Mutating an antibody against a Caulobacter transcriptional regulator

The target was a transcriptional regulator from an unclassified Caulobacter, or possibly one domain of it.

Target sequence: MPRRDDPGFDDDIVRFVVSDLRTVWALELLLLMKGAPDRVWTDVALTAELRANLGMVGEILKRLQTLGLAVCDGEGWAYRAANAELDALCARTEGAYRQKPFAMISLIGRGHDALRDLADAFRLKGKEP

The binder was an antibody Fv, starting from: VH: EVQLVESGGGLVQPGGSLRLSCAASGFTISSSYIHWVRQAPGKGLEWVAYINPRYGFKSYADSVKGRFTISADTSKNTAYLQMNSLRAEDTAVYYCARGYVDLDDGYNAYIDYWGQGTLVTVSS VL: DIQMTQSPSSLSASVGDRVTITCRASQSIGNYLAWYQQKPGKAPKLLIYSASNLQSGVPSRFSGSRSGTDFTLTISSLQPEDFATYYCQQLLDMESGTFGQGTKVEIK

Co-folded model of the target and the binder:
Amino acid sequence: MPRRDDPGFDDDIVRFVVSDLRTVWALELLLLMKGAPDRVWTDVALTAELRANLGMVGEILKRLQTLGLAVCDGEGWAYRAANAELDALCARTEGAYRQKPFAMISLIGRGHDALRDLADAFRLKGKEP
Amino acid sequence: EVQLVESGGGLVQPGGSLRLSCAASGFTISSSYIHWVRQAPGKGLEWVAYINPRYGFKSYADSVKGRFTISADTSKNTAYLQMNSLRAEDTAVYYCARGYVDLDDGYNAYIDYWGQGTLVTVSS
Amino acid sequence: DIQMTQSPSSLSASVGDRVTITCRASQSIGNYLAWYQQKPGKAPKLLIYSASNLQSGVPSRFSGSRSGTDFTLTISSLQPEDFATYYCQQLLDMESGTFGQGTKVEIK
Repeated sequence: MPRRDDPGFDDDIVRFVVSDLRTVWALELLLLMKGAPDRVWTDVALTAELRANLGMVGEILKRLQTLGLAVCDGEGWAYRAANAELDALCARTEGAYRQKPFAMISLIGRGHDALRDLADAFRLKGKEP
Repeated sequence: EVQLVESGGGLVQPGGSLRLSCAASGFTISSSYIHWVRQAPGKGLEWVAYINPRYGFKSYADSVKGRFTISADTSKNTAYLQMNSLRAEDTAVYYCARGYVDLDDGYNAYIDYWGQGTLVTVSS
Repeated sequence: DIQMTQSPSSLSASVGDRVTITCRASQSIGNYLAWYQQKPGKAPKLLIYSASNLQSGVPSRFSGSRSGTDFTLTISSLQPEDFATYYCQQLLDMESGTFGQGTKVEIK
């Protein structure tokens, strides 16, 4: 769905980064692993490479696994797309991010705020389940 | 205070190579995008390349693709521009600059700090 | 490819004048536009980001606006220190032409 100041990303890329990945951290973790496809990473090594925190990296890795983008083999993680279409989507997303990095960061951040605003509205309306 | 200091410019013959450095202080380059922008004598500004030092993402203007390589050493808080196969049209002052995302204004990005520039002259 | 057409290429004005500089993008770039000031022998300095937001420390006489693909930098009351060249930059697509050609402002 185009937004004000539409950066021209394909609709499937917008949906992927806003709804599935949700954060710039998740996009960057995905692309770090995709860029080293034969490497198996510990969560500690990924945390150090991203200068992130271990809890956040662990949550992102589980999300990527659920999305069919990462696998855990014993004590290590690697990029593995569940099918060719998903792999191609990741490659096209990588290209879009490299070409328009500021627009991608802004898109994800605005989408994240919209999702957060909805969650806050539900929490305020429901006020402690 | 945010500072960017370029170095490594000089005179070089066509076909030669130079390596420019961009030493950053007052911020960590791994949290930013670093750009190179050049300005030929008496001419306007031309974007050359960027790097996201955290992920190693790089992009280049068509005019320099295949000849220039941007890199970063986060342990030294320094970005580099390796320039190979230099041509007379590469003669310019080369600036490095910080790319920043302003989360307070709805996450729009912008280039906010520039170095002083270093001159590269490509001449026979 | 995105092309930025900046006008005028130069202008002369008196202290106190209202000065308007424009950039036109060849296609929609949203608000992904910045304005810079460059004085002779100096690096560029950011004035306006996101088309209309004033950078910290920049005098309030500077302002930016957008109408479609047309962007305007305005100096409401020109001061002697505003003698400089001004550039716009699109920040949507870094691999396209990003900068306008520049506008040299001369003070009479």

The site was mostly helical. Target residues P101, F102 and I105 formed a hydrophobic patch just after Y97, R98 and Q99, while E28, L31 and L50 faced the antibody's CDR-H2 loop. Below, antibody residues are marked heavy or light, and unmarked residues belong to the target. Numbering is sequential along each chain, so it can differ from standard antibody schemes. Nothing was tested in a lab; all structures and binding effects were predicted by a model.

1. Heavy Y33F, in CDR-H1, made predicted binding much stronger and became the incumbent, the best design so far. The ring still sat against P101, F102 and I105, but its hydrogen bond to Y97 went with the hydroxyl. The contacts alone did not explain so large a gain.

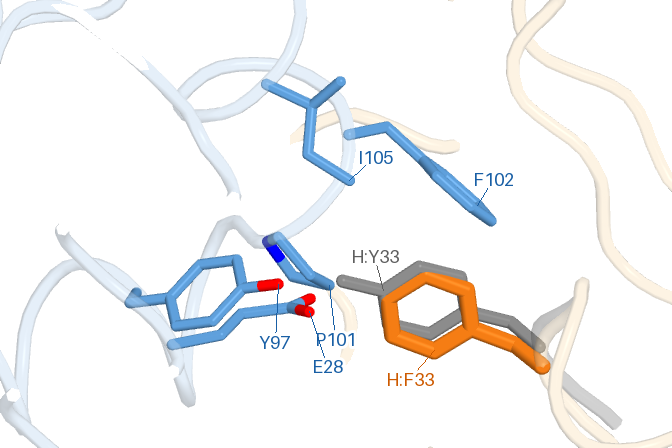
Heavy Y33F is shown with the old side chain in gray, the new one in orange, and target residues including Y97, P101 and F102 in blue. Only one of the repeated predictions is pictured each time, with dashes for its possible hydrogen bonds; some don't hold up in repeat predictions, and the text doesn't count them.

2. With heavy Y55I, in CDR-H2, the antibody was predicted to bind far better, and the mutation was kept. Tyrosine had touched L31 and L32, whereas isoleucine met E28, L32 and Y97. Heavy F57 also reached L31, although heavy R54 lost its packing against W25 and L50. A compact, branched hydrocarbon probably fitted this helical surface better than a long ring.

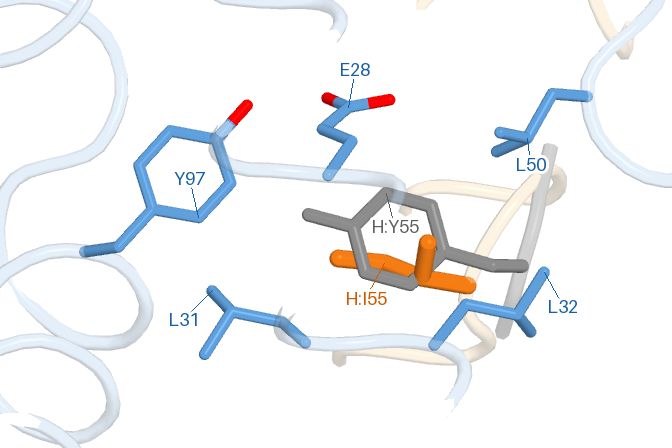
Heavy Y55I is shown with E28, L31, L32, L50 and Y97.

3. Heavy F57W, in the same loop, weakened predicted binding and was dropped. Tryptophan touched the same residues as phenylalanine (L31, E94, Y97 and R98), while heavy I55 lost contact with Y97. The bigger ring may have crowded its neighbor without finding a new partner.

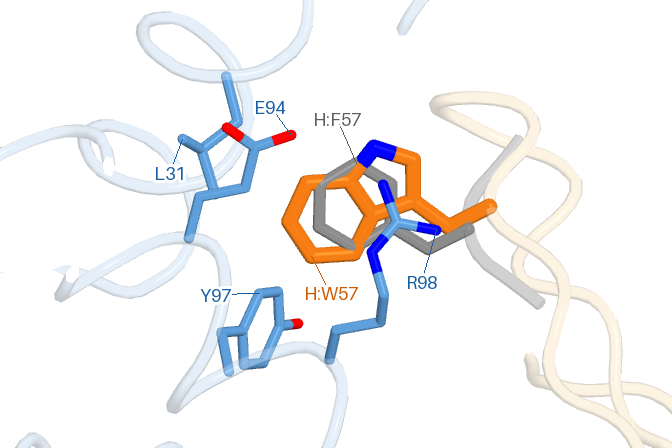
Heavy F57W appears beside L31, E94, Y97 and R98.

4. For heavy I55E, predicted binding was far weaker, so isoleucine stayed. It had rested against E28, L32 and Y97, whereas the glutamate could not be placed reliably. A plausible cause was the exchange of hydrophobic contact for a negative charge near the acidic E28.

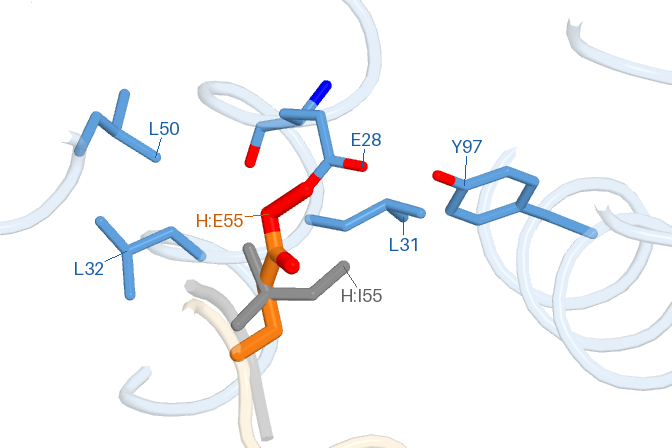
Heavy I55E is drawn with E28, L31, L32, L50 and Y97.

5. Light L92Y, in CDR-L3, was predicted to bind better and became the incumbent. Tyrosine retained leucine's contacts with P7 and K100 and extended to A103, suggesting that its ring covered more of this surface. A new salt bridge between light R66 and D6 may have contributed.

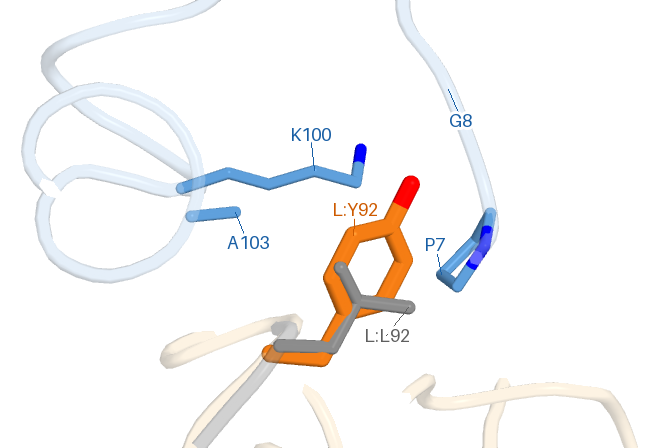
Light L92Y is shown with P7, G8, K100 and A103.

6. Heavy G99N, in CDR-H3, left predicted binding about the same and was not kept. Glycine had made no consistent contact, and asparagine reached F102. Simply adding another contact to that ring was apparently not enough.

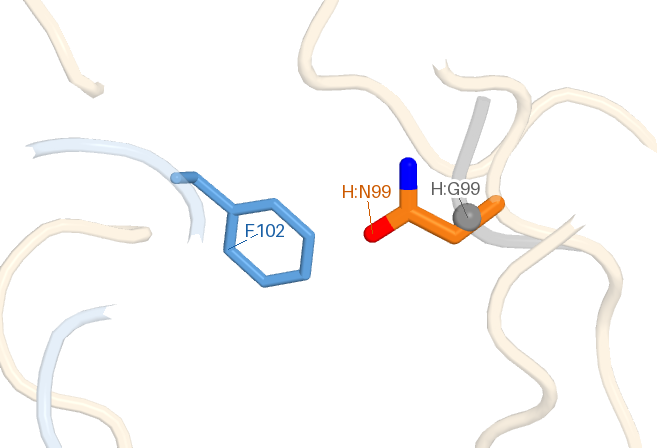
Heavy G99N appears next to F102.

7. Light Y32F, in CDR-L1, made no real difference to predicted binding, and the incumbent stood. Both rings lay against A103 and S106, and phenylalanine also touched F102. The hydroxyl seemed to matter little.

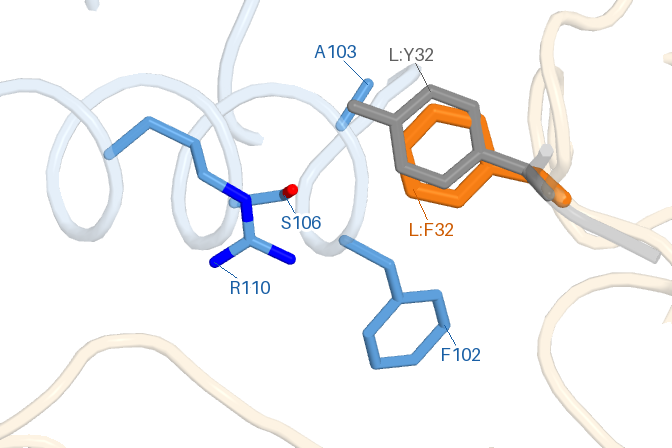
Light Y32F is drawn with F102, A103, S106 and R110.

8. After light I29L, also in CDR-L1, predicted binding was essentially unchanged, and the variant was set aside. Either side chain only grazed P7, so this was a mild swap at the rim. Heavy Y107 gained a hydrogen bond to D113, with no evident benefit.

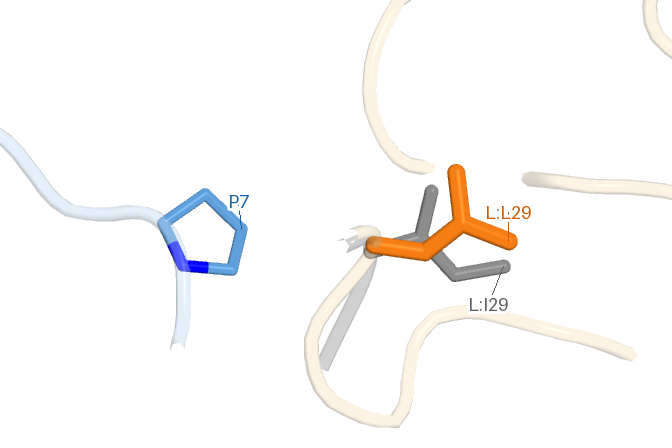
Light I29L is shown near P7.

9. Heavy F57L in CDR-H2 and heavy A109N in CDR-H3 together gave stronger predicted binding, and both entered the incumbent. Leucine held on to Y97 and R98 but gave up L31 and E94, while asparagine touched F102 as alanine had. Around them, heavy I55 reached L31, heavy V101 reached F102, and the heavy G106 backbone formed a hydrogen bond to S106. The loops may have settled more snugly, but neither mutation could be credited alone.

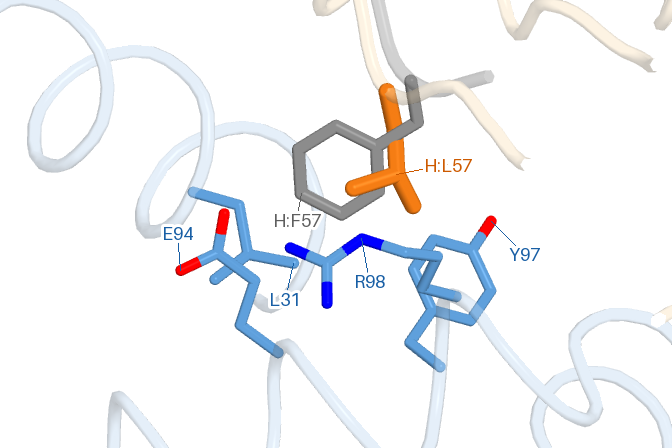
Heavy F57L appears with L31, E94, Y97 and R98.

10. A variant combining the reversion heavy F33Y with heavy S59T, in CDR-H2, was predicted to bind about equally well and was not adopted. Tyrosine kept the P101 contact and regained F102 and the hydrogen bond to Y97. Threonine leaned on R98, which serine had only brushed. Given variant 1, either threonine offset a cost or the preference for phenylalanine had faded as the interface changed.

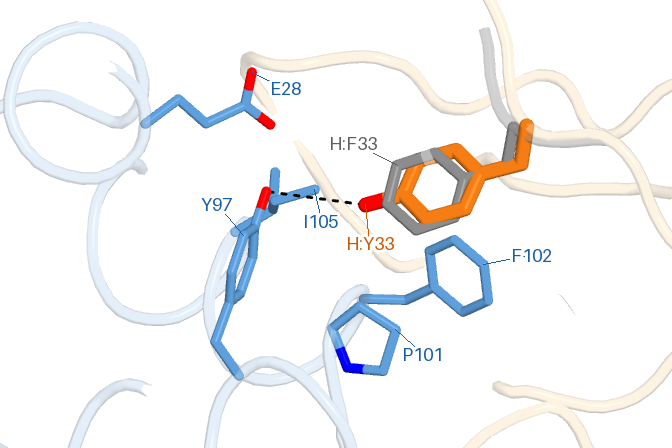
Heavy F33Y is shown with E28, Y97, P101, F102 and I105.

11. Light E95R, in CDR-L3, left predicted binding level, so glutamate remained. Both side chains lay against Q99. Since that partner is uncharged, the sign of the charge probably counted for little.

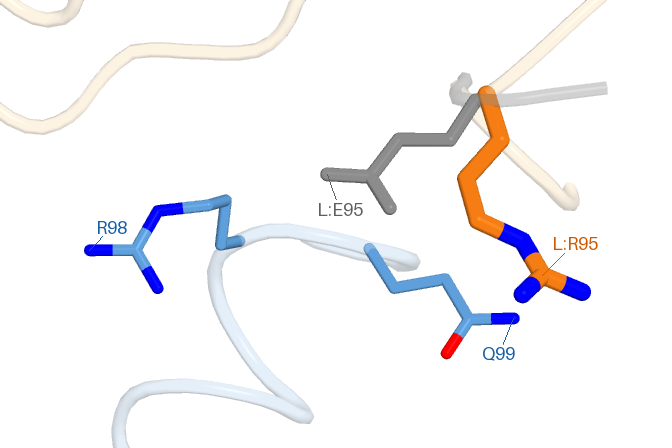
Light E95R is drawn beside R98 and Q99.

12. Light Y32F, now made on the newer incumbent, was again neutral for predicted binding and was not kept. The ring stayed against F102, A103 and S106, but S106 lost its hydrogen bonds to both the tyrosine and heavy G106. Those bonds looked dispensable, though a new contact between heavy H35 and F102 may have compensated.

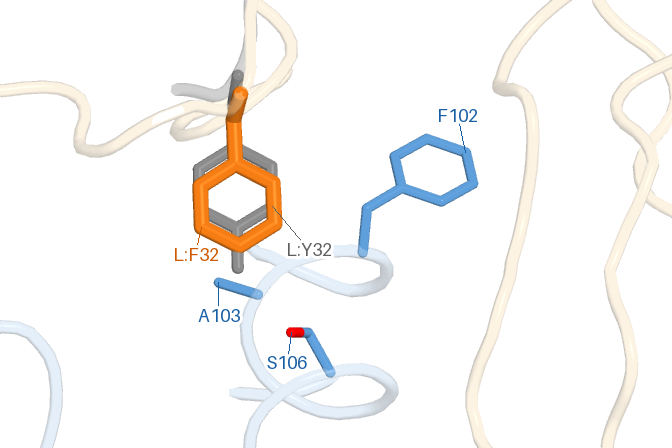
Light Y32F appears with F102, A103 and S106.

13. Heavy L103D, in CDR-H3, was predicted to bind worse and was discarded. Leucine had covered V24 and W25, whereas aspartate found no lasting contact, and neighboring heavy D104 lost its hydrogen bond to W25. A short, charged side chain was probably a poor match for this greasy patch.

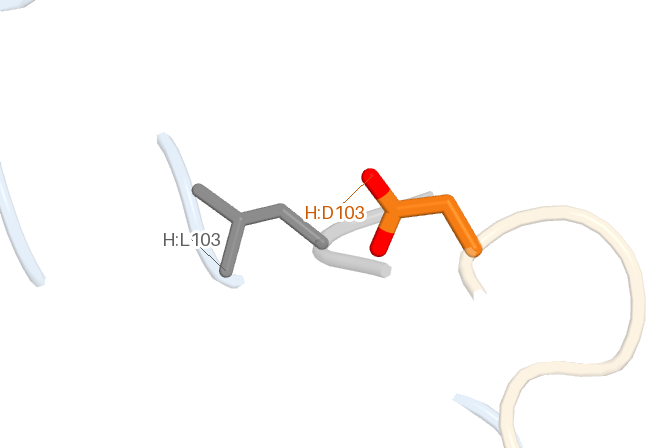
Heavy L103D is shown with the old binder laid onto the new pose and no target residue close enough to draw.

14. Pairing light Y32I with light L91K, in CDR-L3, produced no clear shift in predicted binding, and the incumbent held. Isoleucine kept F102 and A103 but lost S106, and lysine touched F102 as leucine had. Its hydrocarbon stem may have stood in for leucine, while new F102 contacts from heavy F33 and heavy H35 may have balanced the losses.

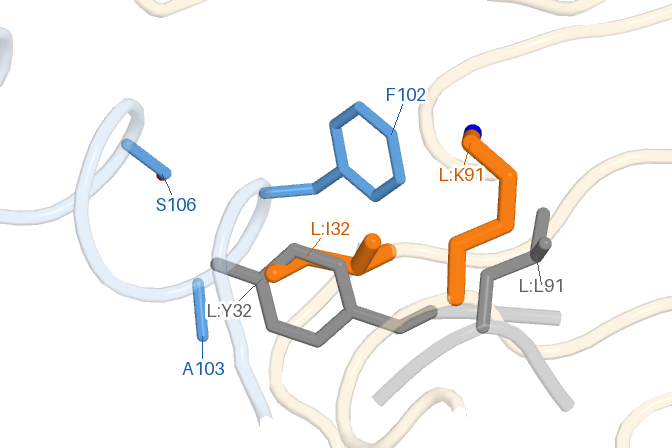
Light Y32I and light L91K are drawn with F102, A103 and S106.

15. Heavy Y50T and heavy K58L, both in CDR-H2, made predicted binding weaker, and neither was retained. Tyrosine had pressed against P101 and hydrogen-bonded to the R98 backbone, while threonine made no stable contact. Leucine gained a backbone hydrogen bond to R98, which lysine had hardly reached. Losing the tyrosine was the likelier cause, although the mutations were not tried separately.

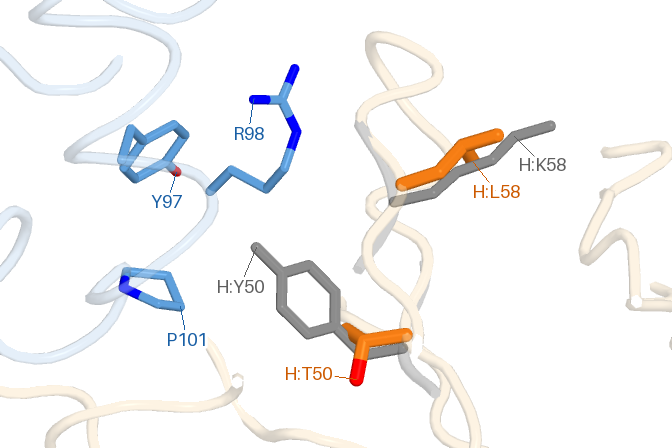
Heavy Y50T and heavy K58L appear with Y97, R98 and P101.

16. With heavy N52K, in CDR-H2, the antibody was predicted to bind worse, so asparagine stayed. Its hydrogen bond to E28 gave way to packing and a salt bridge with the same residue. That looked attractive, but heavy S30 lost its packing against R51 and heavy G106 its bond to S106. Fitting in the longer side chain may have disturbed the wider interface.

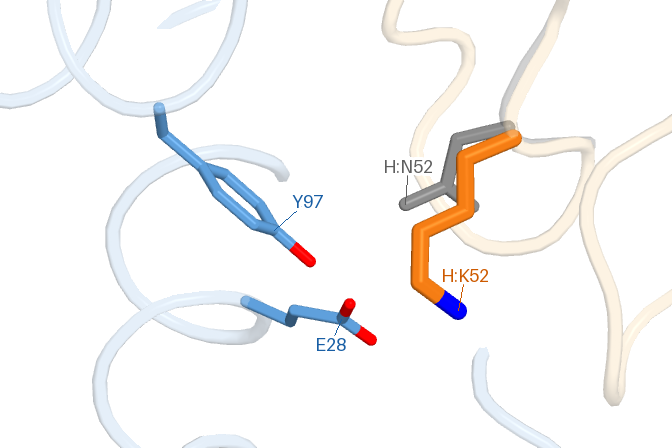
Heavy N52K is shown beside E28 and Y97.

17. Light L91I was predicted to bind much like the incumbent and was not carried forward. Leucine and isoleucine both rested on F102, suggesting that the exact branching was unimportant here.

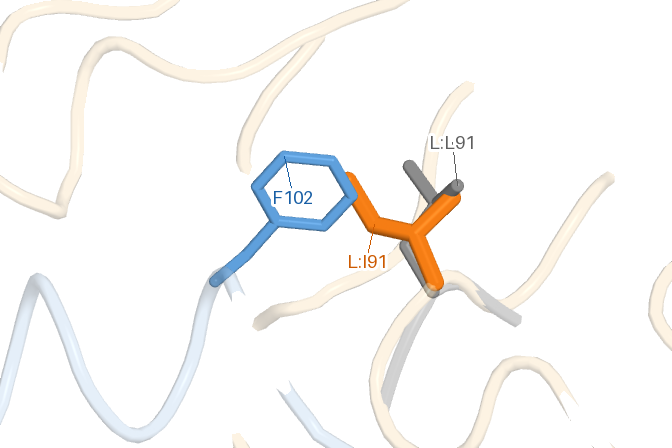
Light L91I is drawn next to F102.

The best design overall was variant 9, which was predicted to bind far better than the start. It carried heavy Y33F, heavy Y55I, heavy F57L, heavy A109N and light L92Y.

Final sequence: VH: EVQLVESGGGLVQPGGSLRLSCAASGFTISSSFIHWVRQAPGKGLEWVAYINPRIGLKSYADSVKGRFTISADTSKNTAYLQMNSLRAEDTAVYYCARGYVDLDDGYNNYIDYWGQGTLVTVSS VL: DIQMTQSPSSLSASVGDRVTITCRASQSIGNYLAWYQQKPGKAPKLLIYSASNLQSGVPSRFSGSRSGTDFTLTISSLQPEDFATYYCQQLYDMESGTFGQGTKVEIK

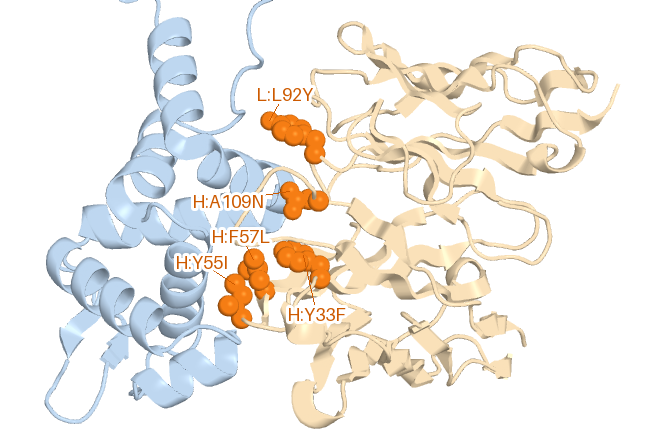
The whole final complex is shown with the target in pale blue, the binder in pale orange, and side chains that differ from the start as orange spheres.

Against this target, the predictions favored hydrophobic side chains sized to each patch: isoleucine at heavy 55 against L31 and L32, leucine at heavy 103 over V24 and W25, and a tyrosine ring at light 92 across K100 and A103. Phenylalanine at heavy 33, on P101, brought a large early gain, though tyrosine later matched it alongside heavy S59T. Leucine at heavy 57 and asparagine at heavy 109 were favored as a pair. The predictions also supported keeping the small, polar heavy N52 at E28 and, less certainly, heavy Y50 at R98 and P101.

Light positions 29, 32, 91 and 95 tolerated the mutations tried, and extra contact with F102 did not reliably help. The changes to avoid, by these predictions, were acidic side chains at heavy 55 or 103, tryptophan at heavy 57, and lysine at heavy 52, even though it formed a salt bridge.